An exposed strand lined with charged side chains, a polar loop and the start of a helix pose an awkward chemical problem: a binder must replace the water around polar groups while finding enough nonpolar surface to hold. That was the site presented here to an antibody Fv by an HMA domain-containing protein from Cytophagales.

Target sequence: MDKQIKFKTNVKCGACVAGITPAMDNLKAKHWEVDLTSPDRILTVQGEIKPEEIKAALDRSGYKGESI

Starting design: VH: EVQLVESGGGLVKPGGSLKLSCAASGFTFSNYYMSWVRQTPEKRLEWVATINKDGSYSYYPDSVKGRFTISRDNAKNSLYLQMSSLRSEDTAMYYCARELFYKRRYRFIDYWGQGTSVTVSS VL: EIVLTQSPALMAASPGEKVTITCSVSLSDGYAVLFWYQQKSETSPKPWIYGTSNLASGVPVRFSGSGSGTSYSLTISSMEAEDAATYYCQQASDSPQTFGGGTKLEIK

Co-folded model of the target and the binder:
Amino acid sequence: MDKQIKFKTNVKCGACVAGITPAMDNLKAKHWEVDLTSPDRILTVQGEIKPEEIKAALDRSGYKGESI
Amino acid sequence: EVQLVESGGGLVKPGGSLKLSCAASGFTFSNYYMSWVRQTPEKRLEWVATINKDGSYSYYPDSVKGRFTISRDNAKNSLYLQMSSLRSEDTAMYYCARELFYKRRYRFIDYWGQGTSVTVSS
Amino acid sequence: EIVLTQSPALMAASPGEKVTITCSVSLSDGYAVLFWYQQKSETSPKPWIYGTSNLASGVPVRFSGSGSGTSYSLTISSMEAEDAATYYCQQASDSPQTFGGGTKLEIK
């Protein structure tokens, strides 16, 4: 089972997920997704990606996240 | 091939407790978000709990928060719902549900179990 | 919370008739999509339409889904007896996820 990294985020809508997609895809993760129905808008990333890289991708896209 | 088999339902008095189980087979259980969804006697569908793939994050609607706890054991391919402080409004058929993401952001149910019936009555 | 209103609550159709079931969404960000489930008497719901317009595996091509914004529909181009069931819409765009009240479709 690949390592899963989770972030609480302020990504709150479908357009917001489109907005982070270029930066998130550049991470070359195995998979990523945002649960828009979760209260904390949980971003999950699978693969050998450091939390710092994920946070930077969110920041570059204009969003915020905190690793959990 | 895919199977979700719920158990543990029954008749319980108000204020009582029940633990529901769902045995999963025919797929890699740890790759899926899982949920419990209930159907009332009036045939309305209500979401009651969701848990992520590794069990590290779970959440509930206000109507059951604090009373229900979803959990999973990926080694046993099992999903659970611990219910406490039961009310007559909790009377329903409870379904174990397997979920997928559409476009990385919208979860939907791609397989429903057969359900287990819970009746809360004095 | 997003409220889904299905219309009509109950309807009947003769074989061969076109059937349209609607689902109105109380709020939309313009990017929302809907999911539909079919439930026959005494059985569990089944996935039927996902992402507004995509048919789930095994769903006959006479079914289609459409819509955007606050208005969505499920259409059967030509009613068949096996299509008699209750249909539910679901949103997963905002917390909490919610379902419509259902449309019971009967064969005449």

Numbering ran sequentially along each chain, with no antibody scheme applied. Every structure and outcome here was computed, and none rested on a measurement.

At the start, heavy-chain CDR2 faced target Lys6, Glu33 and the loop around Asp40, while heavy-chain CDR3 ran beside target Trp32 through Thr37. The light chain met target Cys13 to Ala15, Thr37 and Arg41. Each mutant was built on the best design so far, the working design, and compared with it.

The first mutant changed heavy-chain tyrosine 33 to phenylalanine, light-chain tyrosine 31 to phenylalanine and light-chain serine 95 to leucine. Predicted affinity went down sharply. Heavy-chain Tyr33 had rested on target Asp35, light-chain Tyr31 had covered target Gly14 and Ala15, and the serine had hydrogen-bonded to the backbone of target Thr37. A leucine side chain cannot make that bond, but no reliable complex emerged to show which change mattered.

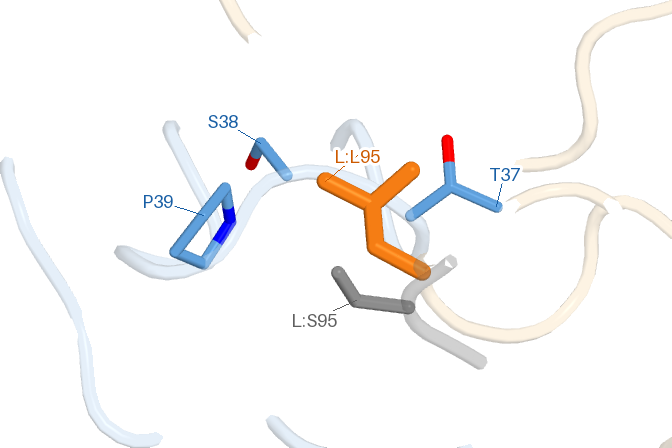
Light-chain serine 95 to leucine, overlaid on the earlier pose near target Thr37, Ser38 and Pro39, with the old side chain gray, the new one orange and target residues blue. Here and below, any dashes link polar atoms that lie close in one sampled model; a bond that most other predictions lack is treated as absent in the text.

Against the working design, heavy-chain phenylalanine 101 to arginine with light-chain aspartate 94 to tyrosine was predicted to give a much poorer binder. The phenylalanine had lain across target Glu33 and Asp35, and the aspartate had formed a salt bridge with target Arg41. Arginine near those acids might look attractive, but the pair sacrificed both ring packing and an existing charge match, and the mutant could not be placed with confidence.

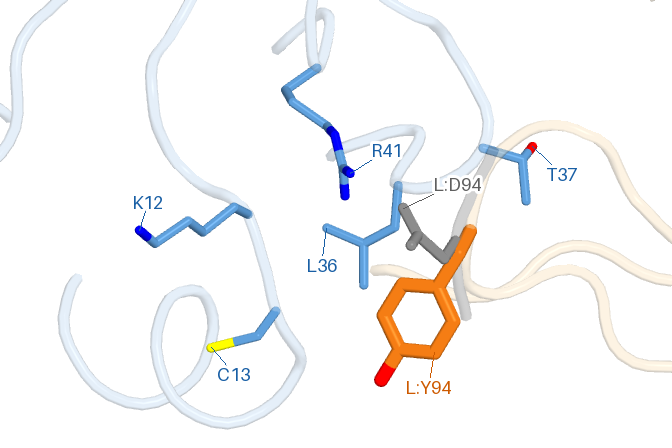
Light-chain aspartate 94 to tyrosine, overlaid on the earlier pose near target Lys12, Thr37 and Arg41.

Changing heavy-chain tyrosine 33 to leucine, tyrosine 59 to phenylalanine and arginine 104 to glutamate greatly lowered predicted binding. Heavy-chain Tyr59 had hydrogen-bonded to target Asp35 and Thr37, while the arginine had bonded to the backbone of target Trp32 and leaned on Glu33. Glutamate beside that acid may have been repelled, though the new geometry was too uncertain to tell.

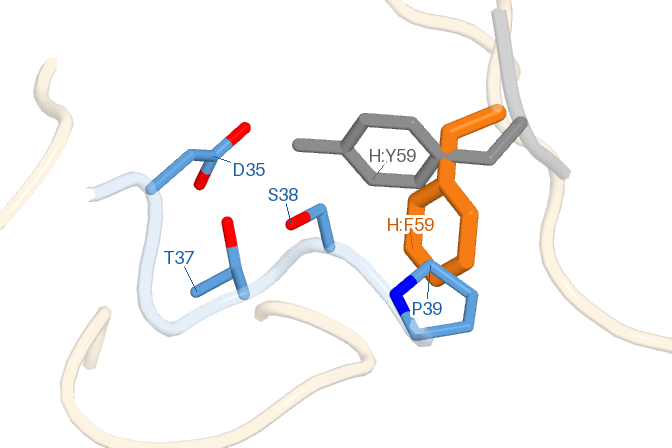
Heavy-chain tyrosine 59 to phenylalanine, overlaid on the earlier pose near target Asp35, Thr37 and Pro39.

Predicted affinity for the mutant combining heavy-chain aspartate 54 to tyrosine, heavy-chain arginine 104 to tyrosine and light-chain alanine 92 to serine fell steeply. The aspartate had paired with target Lys6, whereas the alanine had only grazed target Leu36 and Thr37. Trading charged interface residues for bulky rings seemed the likelier cost, but there was no dependable structure to confirm it.

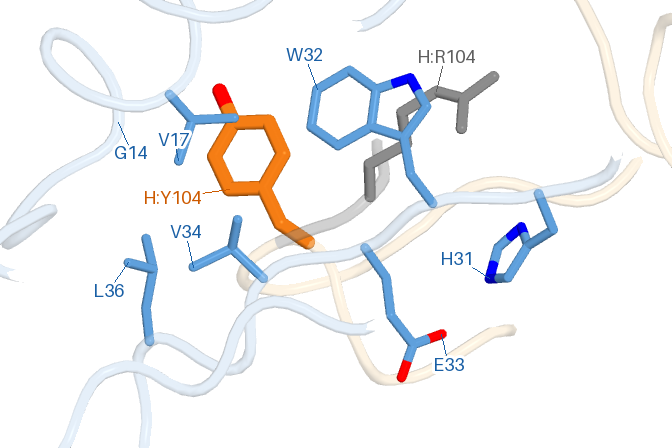
Heavy-chain arginine 104 to tyrosine, with target His31, Trp32, Glu33 and Val34.

Heavy-chain lysine 53 to arginine together with arginine 105 to tyrosine was predicted to leave the binder essentially unchanged. Heavy-chain Arg53 preserved the salt bridge to target Glu33. The tyrosine kept contact with target Val17 and Leu36 but merely lay against Gly14, where arginine had hydrogen-bonded to the backbone. Heavy-chain Phe101 and Arg107 also lost their packing against target Asp35. The starting sequence remained the working design.

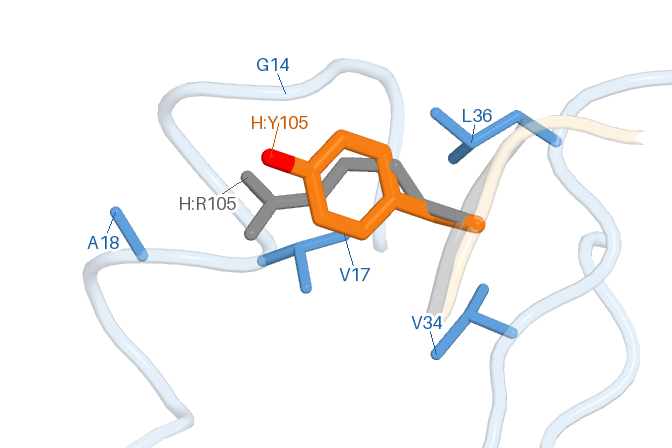
Heavy-chain arginine 105 to tyrosine, with target Gly14, Val17 and Leu36.

On its own, heavy-chain lysine 53 to arginine raised predicted binding. The salt bridge to target Glu33 persisted, and the longer side chain, with its flat guanidinium group, also reached target Gln4. That extra contact plausibly explained the gain, which heavy-chain Tyr105 had apparently cancelled in the previous mutant. This became the working design.

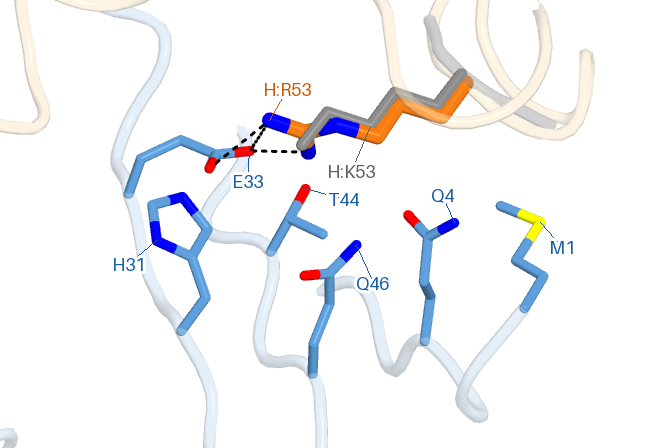
Heavy-chain lysine 53 to arginine, with target Gln4 and Glu33.

With heavy-chain asparagine 31 to serine, tyrosine 57 to leucine and arginine 107 to glutamine, predicted affinity went far down. The asparagine had made no lasting contact, the tyrosine had engaged target Asp40 and Ile42, and the arginine had formed a salt bridge with target Asp35 and a hydrogen bond with Thr37. Neutralizing that arginine was a plausible cause, although the mutant found no trustworthy orientation.

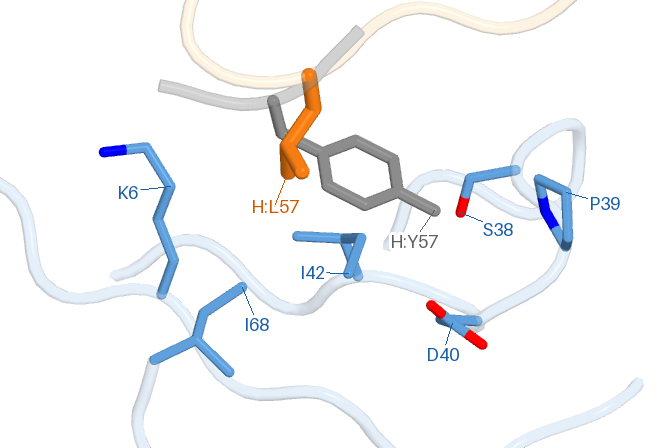
Heavy-chain tyrosine 57 to leucine, with target Asp40, Ile42 and Ile68.

Against the working design, heavy-chain tyrosine 57 to leucine with light-chain tyrosine 31 to glycine and glutamine 97 to tryptophan was predicted to make a far poorer binder. The leucine gave up hydrogen bonds to target Asp40 and settled against Ile42 and Ile68. The glycine lost touch with target Gly14 and Ala15, and the tryptophan only brushed target Thr37, where glutamine had packed. Heavy-chain Tyr59 also let go of target Asp35 and Thr37, so the losses spanned both chains.

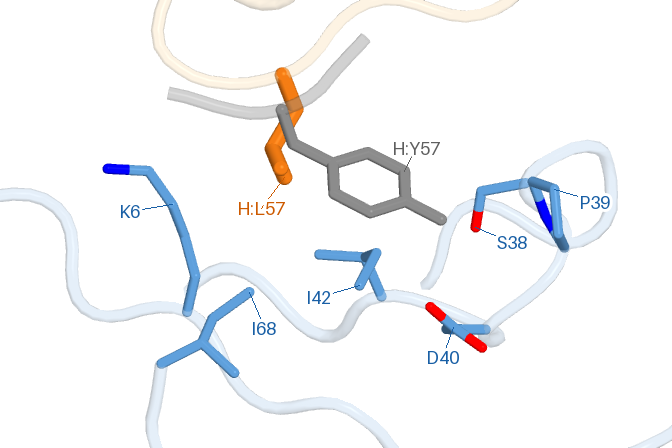
Heavy-chain tyrosine 57 to leucine, with target Lys6, Asp40, Ile42 and Ile68.

Here heavy-chain aspartate 54 to glutamine and tyrosine 59 to histidine lowered modelled binding by a wide margin. Glutamine touched target Gln4 but reduced the Lys6 salt bridge to a hydrogen bond. Histidine stayed on target Ser38 and Pro39 without reaching Asp35 or Thr37, and heavy-chain Tyr57 lost its bond to the target Asp40 backbone. Both the missing charge and the smaller ring could have contributed.

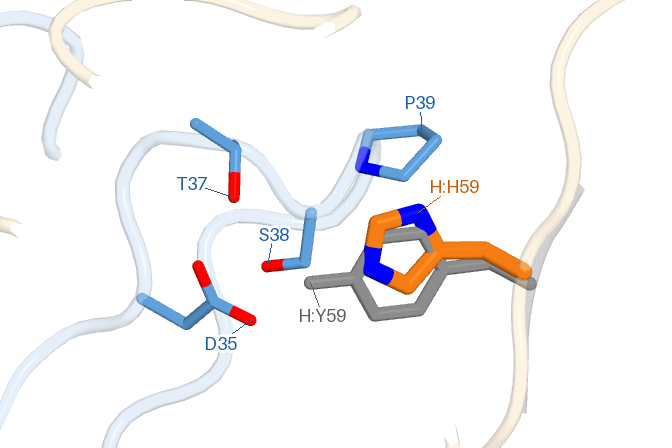
Heavy-chain tyrosine 59 to histidine, with target Asp35, Thr37, Ser38 and Pro39.

Predicted affinity for heavy-chain tyrosine 57 to phenylalanine, combined with light-chain alanine 92 to isoleucine and serine 93 to glycine, dropped heavily. Without its hydroxyl, the ring left target Asp40 and Ile42 for Ser38 and Pro39. Both light-chain positions stayed at the fringe of contact. Other residues lost their hold on target Gln4, Leu36 and the Gly14 backbone, suggesting a wider shift in fit.

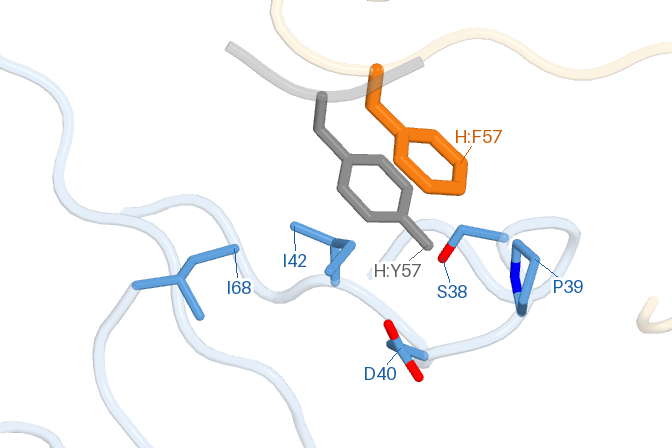
Heavy-chain tyrosine 57 to phenylalanine, with target Ser38, Pro39, Asp40 and Ile42.

The single substitution of heavy-chain tyrosine 59 to lysine was predicted to leave a much poorer binder. Tyrosine had bonded to target Asp35 and Thr37 and covered Thr37 through Pro39; with lysine, no convincing complex formed. A flexible, charged chain probably could not replace the broad ring against this loop, even with an acid nearby.

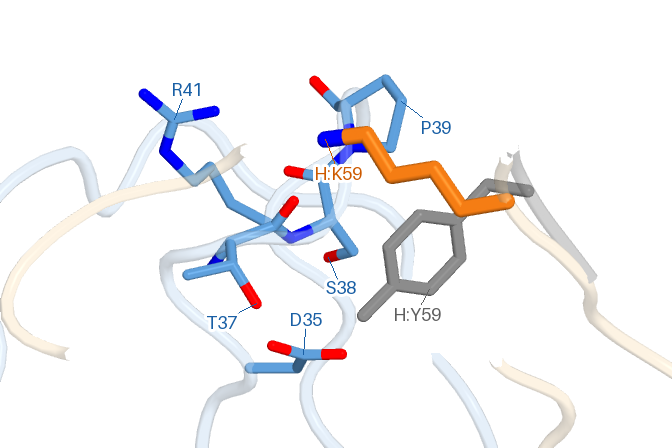
Heavy-chain tyrosine 59 to lysine, overlaid on the earlier pose near target Asp35, Thr37, Ser38 and Pro39.

Heavy-chain arginine 104 to phenylalanine lowered computed binding severely. The main-chain hydrogen bond with target Val34 survived, and the ring lay against target His31 and Glu33, but the bond to the Trp32 backbone vanished. Heavy-chain Arg53 also lost target Gln4, and heavy-chain Arg105 its bond to target Gly14. The exposed strand backbone appeared to need a side chain able to hydrogen-bond with it.

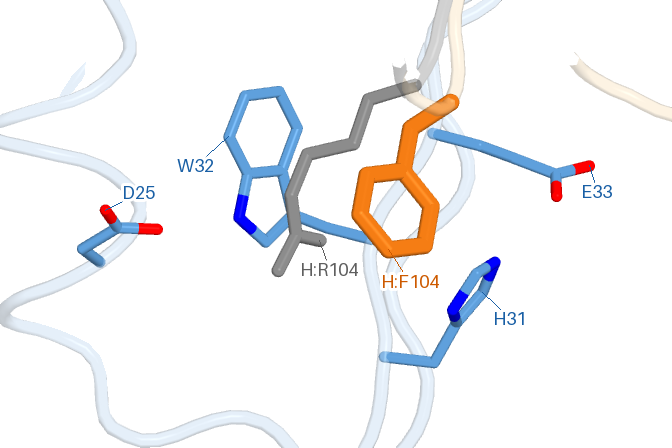
Heavy-chain arginine 104 to phenylalanine, with target His31, Trp32 and Glu33.

For heavy-chain tyrosine 59 to leucine with arginine 105 to threonine, predicted affinity went down. Leucine retained only target Thr37. Threonine still touched target Val17 and Leu36 but bonded to the backbone of Val34 instead of Gly14. Heavy-chain Arg104 gained a salt bridge to target Asp25 and light-chain Tyr31 reached target Ala18, yet heavy-chain Tyr57 came away from target Asp40. The gains apparently did not cover the losses along the loop.

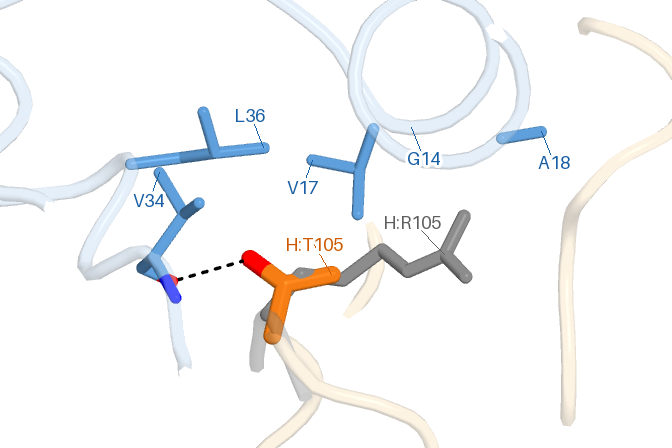
Heavy-chain arginine 105 to threonine, with target Gly14, Val17, Val34 and Leu36.

Against the working design, heavy-chain arginine 53 to glutamine with tyrosine 57 to phenylalanine was expected to yield a far weaker binder. These substitutions removed the charge that paired with target Glu33 and the hydroxyl that served target Asp40. Either could have mattered, and the complex was too poorly defined to separate them.

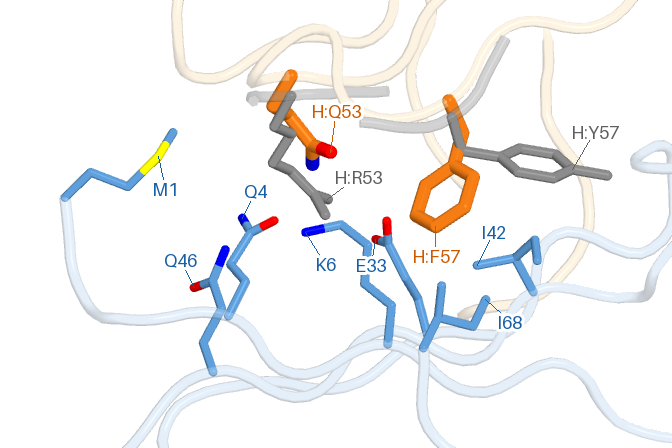
Heavy-chain tyrosine 57 to phenylalanine and arginine 53 to glutamine, with target Gln4, Glu33 and Ile42.

Together, heavy-chain tyrosine 57 to leucine, arginine 104 to asparagine and arginine 105 to tyrosine raised predicted binding. Leucine exchanged the bonds to target Asp40 for packing against Lys6, Ile42 and Ile68. Asparagine left target Glu33 but preserved the backbone bonds to Trp32 and Val34. The new tyrosine lost the bond to target Gly14, spread over Gly14, Ile20, Trp32, Val34 and Leu36, and hydrogen-bonded to Thr21. Heavy-chain Tyr33 gained a bond to target Glu33, while heavy-chain Tyr59 released target Asp35 and Thr37, implying that its hydrogen bonds were dispensable here. No one substitution could be credited from this mutant, and all three entered the working design.

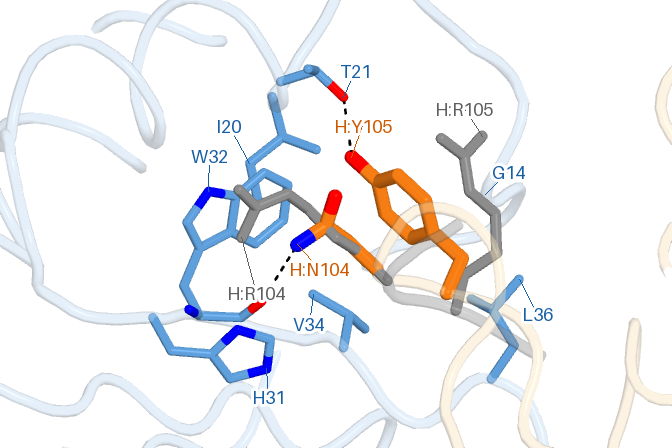
Heavy-chain arginine 105 to tyrosine and arginine 104 to asparagine, with target Ile20, Thr21, Trp32 and Val34.

Predicted affinity for heavy-chain leucine 57 to alanine with phenylalanine 101 to histidine went down sharply. Alanine was probably too short to cover target Lys6, Ile42 and Ile68, and histidine offered a smaller, more polar ring over target Glu33 and Asp35. With no secure placement of the mutant, both explanations remained conjecture.

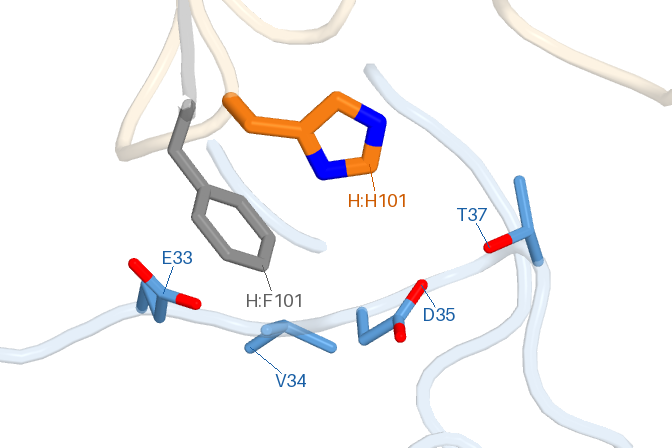
Heavy-chain phenylalanine 101 to histidine, with target Glu33 and Asp35.

Returning heavy-chain tyrosine 105 to arginine while changing light-chain tyrosine 31 to aspartate was predicted to give a better binder. Arginine surrendered the ring's wider coverage but restored the bond to the target Gly14 backbone, lay against Gly14, Val17 and Leu36, and added a main-chain bond with Leu36. The aspartate touched target Gly14, where tyrosine had by then been contacting Cys13 and Ala15. Better backbone pairing may have helped, though the two effects were not separated. Both substitutions were carried forward.

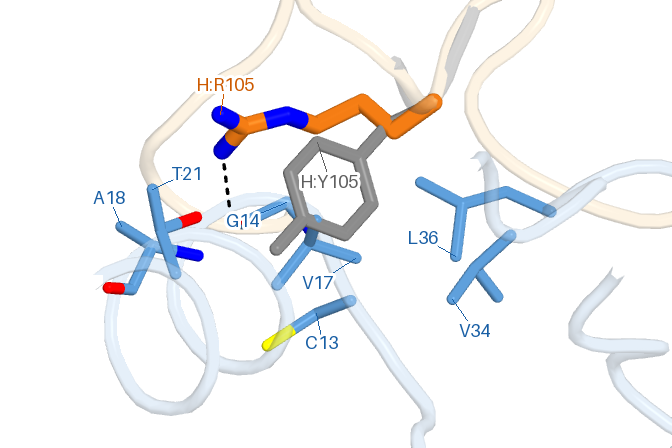
Heavy-chain tyrosine 105 to arginine, with target Gly14, Val17 and Leu36.

Here restoring heavy-chain leucine 57 to tyrosine greatly lowered predicted binding. Tyrosine regained a hydrogen bond to target Asp40 and kept Ile42, but lost Lys6 and Ile68. Heavy-chain Tyr59 recovered its bond to target Asp35, while heavy-chain Arg105 and light-chain Asp31 no longer packed against target Gly14. In this background, leucine's nonpolar fit seemed worth more than the recovered hydrogen bonds. Its earlier losses may have reflected the substitutions that accompanied it.

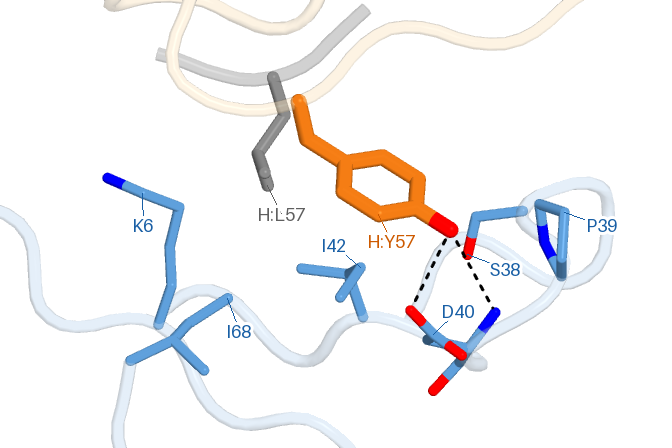
Heavy-chain leucine 57 to tyrosine, with target Lys6, Asp40, Ile42 and Ile68.

The best design overall carried heavy-chain lysine 53 to arginine, tyrosine 57 to leucine and arginine 104 to asparagine, plus light-chain tyrosine 31 to aspartate. It was predicted to bind far better than the start, with a confidently modelled interface.

Final design: VH: EVQLVESGGGLVKPGGSLKLSCAASGFTFSNYYMSWVRQTPEKRLEWVATINRDGSLSYYPDSVKGRFTISRDNAKNSLYLQMSSLRSEDTAMYYCARELFYKNRYRFIDYWGQGTSVTVSS VL: EIVLTQSPALMAASPGEKVTITCSVSLSDGDAVLFWYQQKSETSPKPWIYGTSNLASGVPVRFSGSGSGTSYSLTISSMEAEDAATYYCQQASDSPQTFGGGTKLEIK

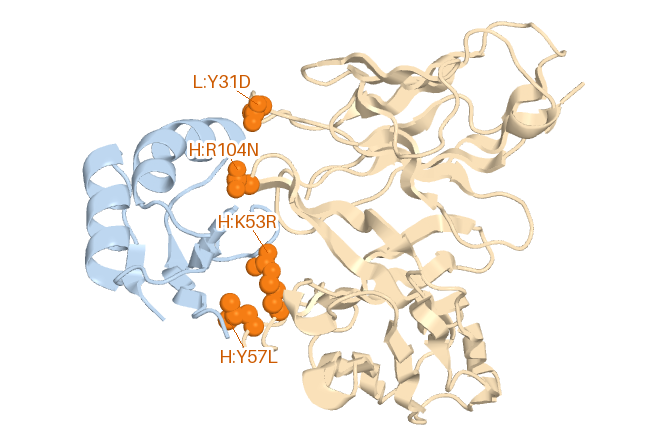
The whole final complex, with the target pale blue, the binder pale orange and side chains that differ from the start as orange spheres.

The predictions favored matched charges across this site: heavy-chain Arg53, Asp54 and Arg107 opposite target Glu33, Lys6 and Asp35, and light-chain Asp94 opposite target Arg41. Between them, they favored leucine at heavy-chain 57 against target Ile42 and Ile68, tyrosine at heavy-chain 59 over target Ser38 and Pro39, and phenylalanine at heavy-chain 101 across target Glu33 and Asp35. Exposed target backbone was best met by suitably shaped hydrogen-bond donors, with heavy-chain Asn104 at target Trp32, heavy-chain Arg105 at target Gly14 and light-chain Ser95 at target Thr37.

The clearest choices to avoid, each tested alone, were lysine at heavy-chain 59, phenylalanine at heavy-chain 104 and, in the final background, tyrosine at heavy-chain 57. Every mutant that replaced a salt-bridging residue with a neutral one was also predicted to bind far worse, although each carried other substitutions. Overall, the predictions favored keeping the charge pairs and backbone bonds while fitting side chains closely around them.